The target is an SRPBCC family protein from Lactiplantibacillus.

Target sequence: MTTALFTNQVLTQATPATVRALLADPLNLPAWATAITTVKPTATGYVLQRSGSVFDQPEQLQVTVGADQVVYHSEGGQLGYEIVFTMTPLAERTAVQEEVSLTTTPPSWLPLPLVKPVMQRDFQRKLGQLATLAEEQPNDD

Starting binder sequence: PLLDLLRFLLAHDFDKEYIRAFLRAIRARANGELEEFFEKLMKSTDDPEYREFLRKLYEYFKKNDEDYDYD

All structures and binding effects described here, however plausible, are computed predictions rather than measurements.

The first design makes the binder substitutions L10H, in helix 1, and D13Y, in the following loop. It scores below the starting binder, which remains the template, the best design so far. Originally L10 only grazes target G52, and D13 target A35. The variant cannot be placed reliably on the target, so contacts do not explain the decline.

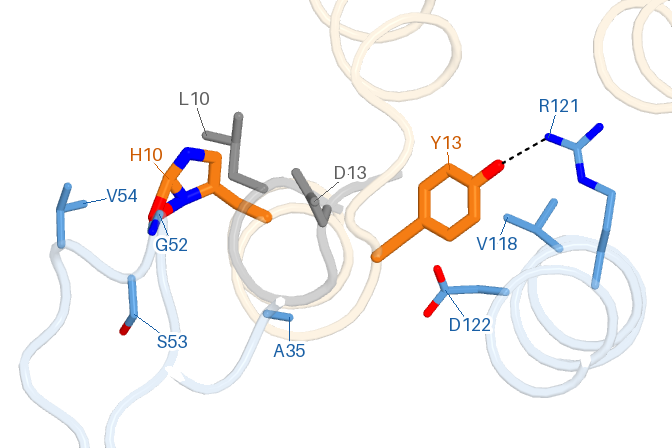
L10H and D13Y near target A35, G52 and D122, with old side chains gray, new ones orange and target residues blue. Here and below, any dashes link polar atoms that lie close in one sampled model; the text follows the consensus of the predictions, so the two can differ.

D4E, in helix 1, scores about level with the template and is not kept. Both acidic side chains lie against target W109. The variant also has a backbone hydrogen bond to target Q78, which brings no evident advantage.

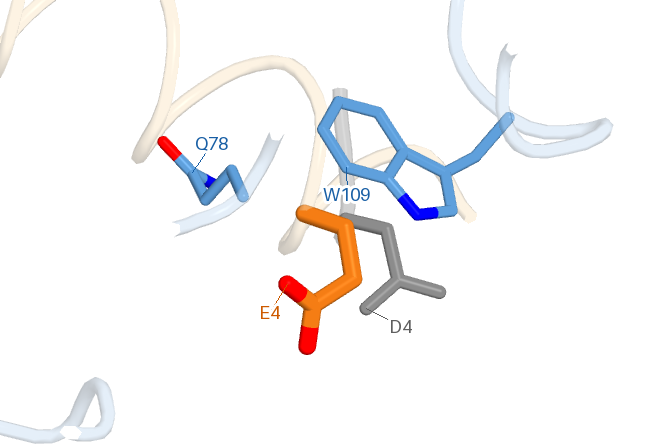
D4E beside target Q78 and W109.

Combining D4W with D13G gives a design predicted to bind worse. Tryptophan puts a bulky ring where aspartate meets target W109, while glycine may loosen the loop near target A35. No dependable pose emerges, and either change could be responsible.

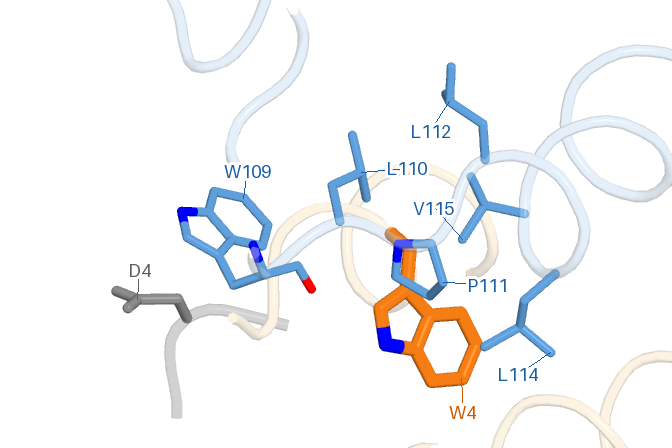
D4W, laid onto the template's pose, near target W109, L110 and P111.

Two substitutions in helix 4, E49F and Y60F, together score above the template. Position 49 trades a salt bridge with target R121 for packing against P117, V118 and R121. Position 60 loses its hydroxyl, and with it a hydrogen bond to the backbone of target W109, but keeps its ring on P111. Binder D13 also settles against target A35. Covering nonpolar surface may outweigh the lost polar bonds, though neither substitution is tested alone. Both are carried forward.

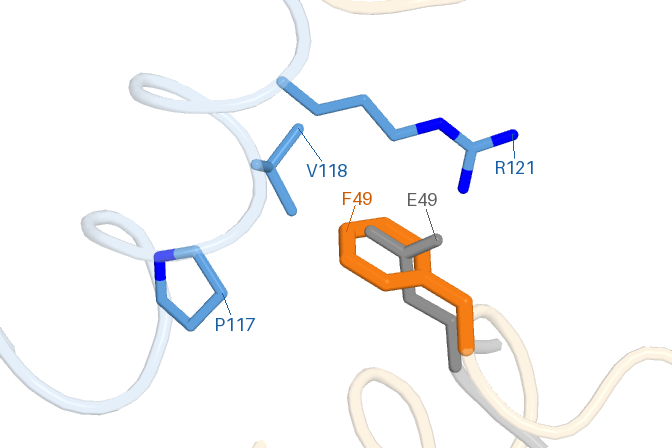
E49F with target P117, V118 and R121.

H12W, in helix 1, is far superior by the score. Histidine only brushes target A35, R50, D122 and K126, whereas tryptophan packs against R50, Y81, M119 and F123. The large indole probably fills a pocket that histidine cannot, with aromatic and methionine side chains as well-suited neighbours. The gain comes despite a lost backbone hydrogen bond between binder D4 and target Q78, and this design becomes the template.

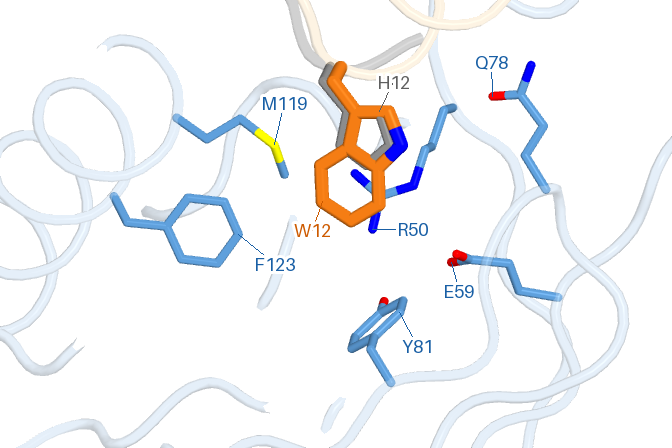
H12W among target R50, Y81, M119 and F123.

With Y18H, in helix 2, the binder is predicted to bind much worse. Histidine still rests on target V118 but lacks tyrosine's hydrogen bond to R121. The shorter side chain presumably cannot reach the arginine, which suggests that this polar contact matters.

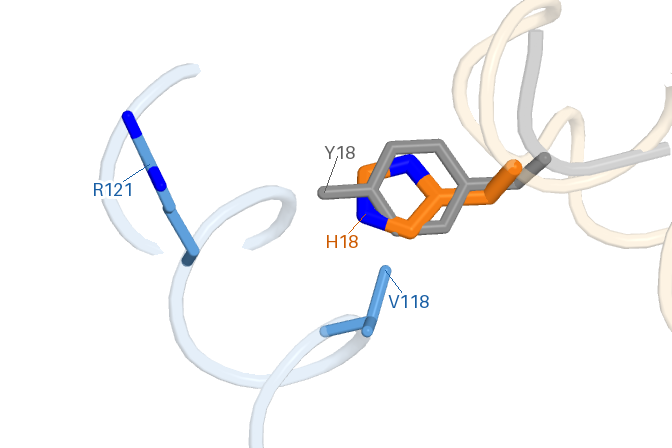
Y18H beside target V118 and R121.

The pair D4Y and F8H, both in helix 1, scores far below the template and yields no trustworthy pose. In the template, D4 lies on target W109, while F8 nestles among target Q78, L79, W109, L110, V115 and M119. A polar histidine in that largely hydrophobic site is a likely cause, but its effect cannot be separated from that of D4Y.

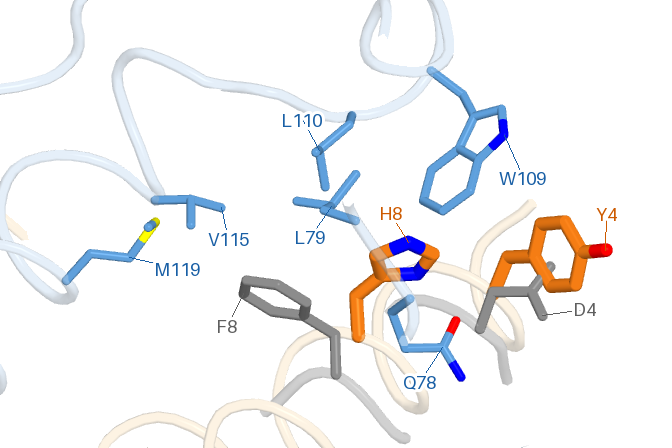
F8H and D4Y with target L79, W109, L110 and M119.

A11S, also in helix 1, is greatly inferior by the score. Alanine lightly touches target A35, R50, G52 and Q78, and serine forms a hydrogen bond to Q78. However, binder F8 and W12 both lose target M119, and binder F14 exchanges target V115 for D122. The added hydroxyl seems to gain its bond at the expense of the surrounding hydrophobic packing.

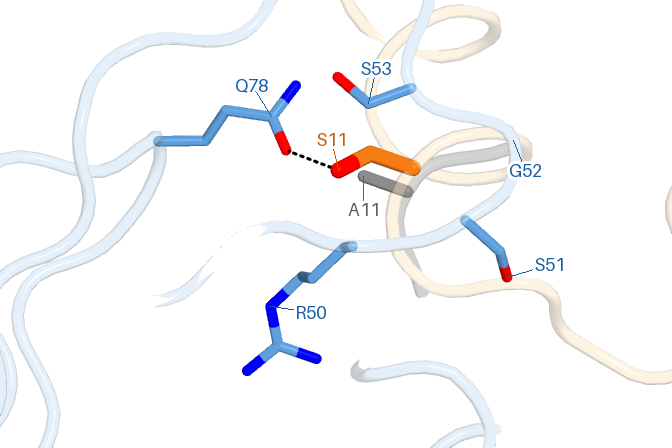
A11S near target R50, G52 and Q78.

The W12F design scores below the template. Phenylalanine preserves the contacts with target Y81, M119 and F123 but gives up R50, and binder F8 loses target Q78. A single ring apparently fills this pocket less completely than indole does.

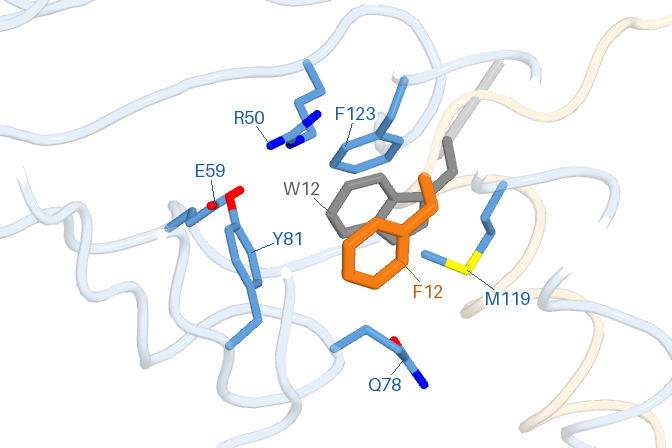
W12F among target R50, Y81, M119 and F123.

Together, L10N and F60G leave the binder predicted to bind far worse. In this template L10 rests against target G52, and F60 against target P111. Asparagine is polar, glycine has no side chain, and both tend to destabilize helices. Packing or folding could therefore suffer, but the modelled pose is too uncertain to say which.

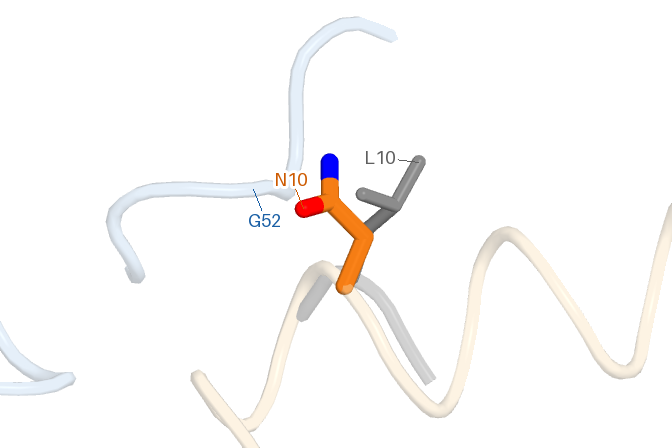
L10N beside target G52.

Y18H paired with K56T, in helix 4, scores far below the template. H18 again keeps target V118 and loses the bond to R121. Threonine packs against target P113 and L114, whereas lysine both contacts L114 and hydrogen bonds to the P113 backbone. Since Y18H alone causes a large drop, the effect of K56T is unknown.

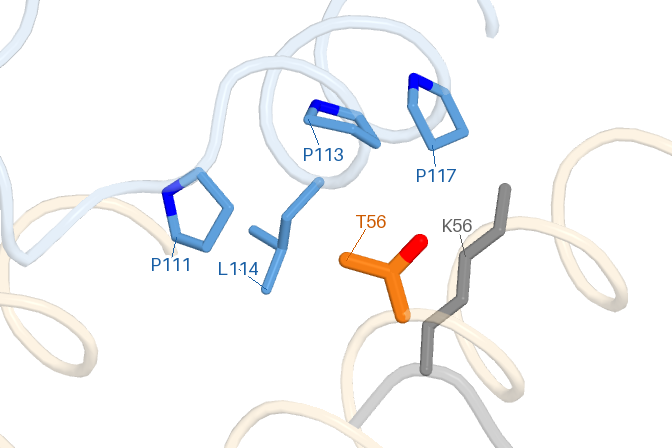
K56T near target P111, P113, L114 and P117.

A design carrying D4T and A11G is far inferior by the score. Locally little changes: threonine still meets target W109, and glycine keeps alanine's light contacts, adding target S51. Elsewhere, binder Y18 loses its bond to target R121, F14 moves from target V115 to D122, and F60 gains target L114. Removing the alanine methyl may alter how helix 1 sits, although D4T could contribute too.

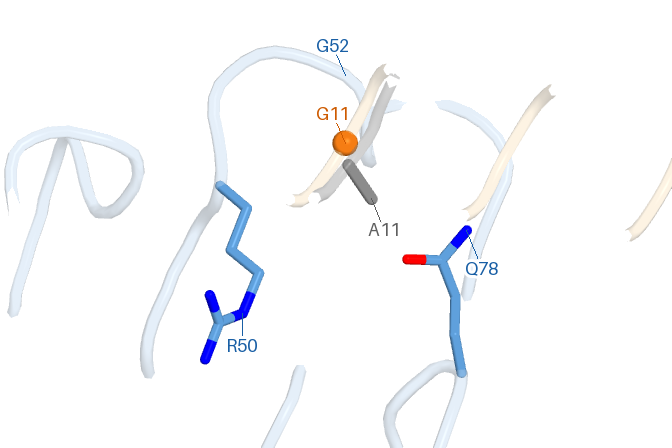
A11G with target R50, G52 and Q78.

F8Y with F53L, in helices 1 and 4, is predicted to bind much worse, and its placement is unreliable. Tyrosine would bring a hydroxyl into the mostly nonpolar site around target L79, L110 and V115. Leucine removes the ring that covers target L114 and V118. This pair cannot show whether F8Y alone is tolerated.

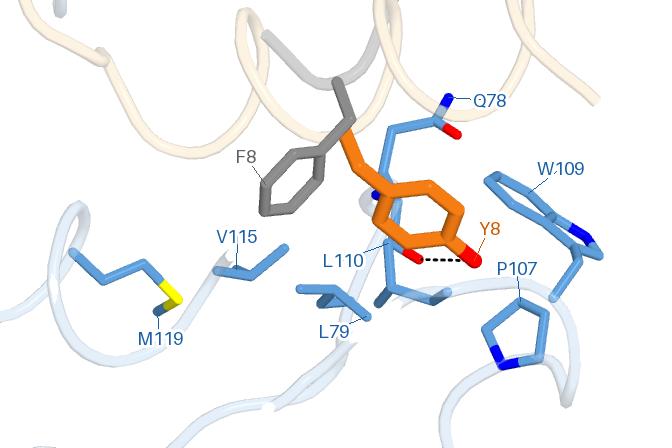
F8Y among target L79, W109, L110 and V115.

R7N, in helix 1, and D15P, in the following loop, jointly score above the template. Arginine only skims target Q78 at this stage, while asparagine packs against F55. D15 has no consistent target contact, and proline just reaches target V118. Closer packing or a stiffer loop might explain the gain, which comes even though binder D13 now approaches the similarly charged target D122. Both substitutions join the template, their separate contributions unresolved.

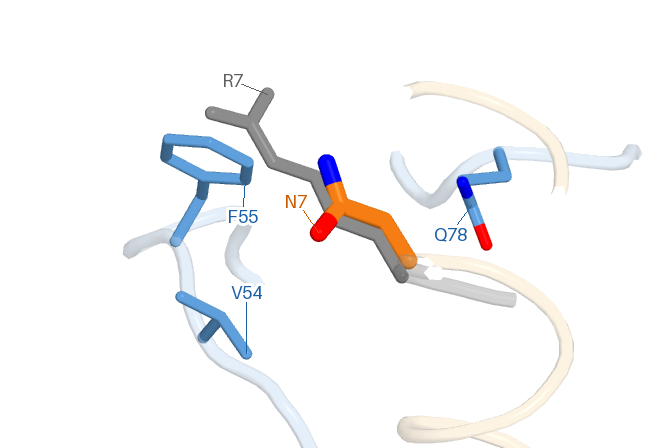
R7N near target V54, F55 and Q78.

By the score, W12V is far inferior to the new template. Valine merely grazes target M119, giving up tryptophan's packing with R50, Y81 and F123, and binder F8 loses target Q78. Binder P15 closes onto target V118 and D122, and D13 escapes its like-charge neighbour, but these shifts apparently cannot compensate for a vacated pocket.

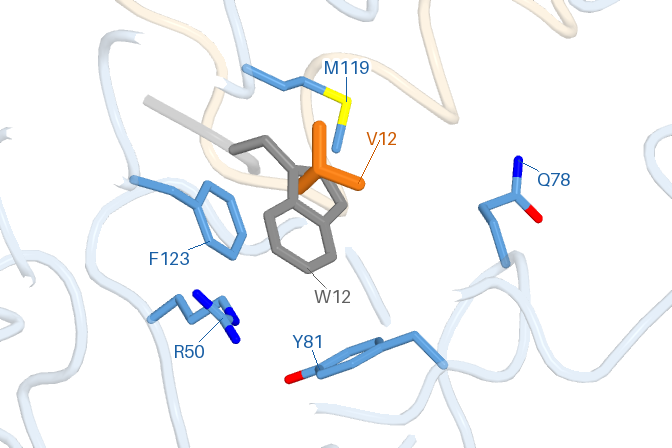
W12V among target R50, Y81, M119 and F123.

F53L on its own scores far below the template. Leucine keeps target V118 but swaps L114 for P117. Binder F49 loses target V118, and Y18 its bond to target R121. There are gains too: binder W12 hydrogen bonds to target Q78, P15 and F60 reach target V118 and L114 respectively, and D13 moves away from target D122. The outcome suggests that the F53 ring helps to position its neighbours as well as covering the target.

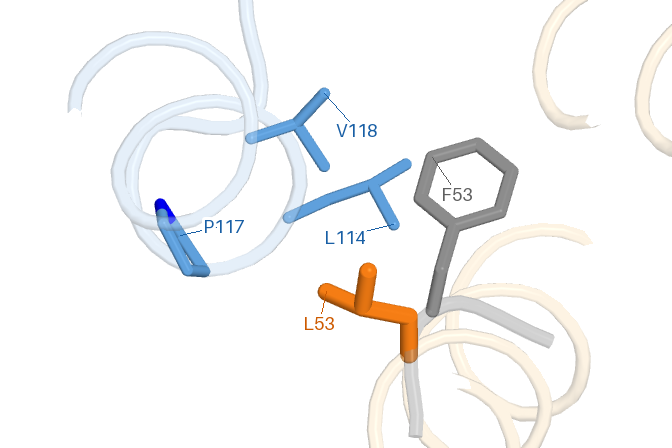
F53L beside target L114, P117 and V118.

The best design overall carries R7N, H12W, D15P, E49F and Y60F. It is predicted to bind far better than the starting binder, and its interface is modelled with confidence.

Final binder sequence: PLLDLLNFLLAWDFPKEYIRAFLRAIRARANGELEEFFEKLMKSTDDPFYREFLRKLYEFFKKNDEDYDYD

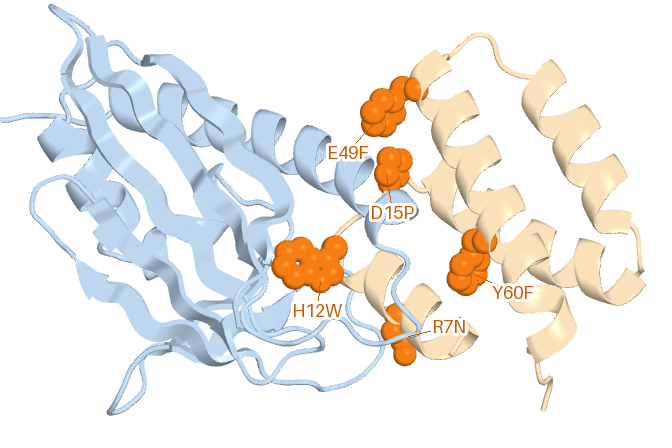
The final complex, with the target pale blue, the binder pale orange and side chains that differ from the start as orange spheres.

Against this target, the predictions favor an interface built mainly from aromatic side chains. In helix 1, binder position 12 does best with tryptophan against target R50, Y81, M119 and F123; phenylalanine is inferior, and histidine and valine far more so. Binder F8 occupies the adjacent hydrophobic site, with F14 on target V115, V118 and M119, although F8 is replaced only in paired substitutions and F14 never. Position 11 favors alanine over serine, and possibly over glycine.

Along the target helix, the predictions favor phenylalanine at binder position 53, covering target L114 and V118, and tyrosine at 18, reaching target R121. Binder K56 and L57 add packing against target L114. The binder's F49 with F60, and N7 with P15, are supported as pairs, while position 4 accepts either aspartate or glutamate.

The changes to avoid, by these predictions, are smaller side chains at binder positions 12, 18 and 53, and probably polar groups or glycine within the closely packed parts of the helices. A new hydrogen bond appears to be a poor trade when it disturbs the aromatic packing around it.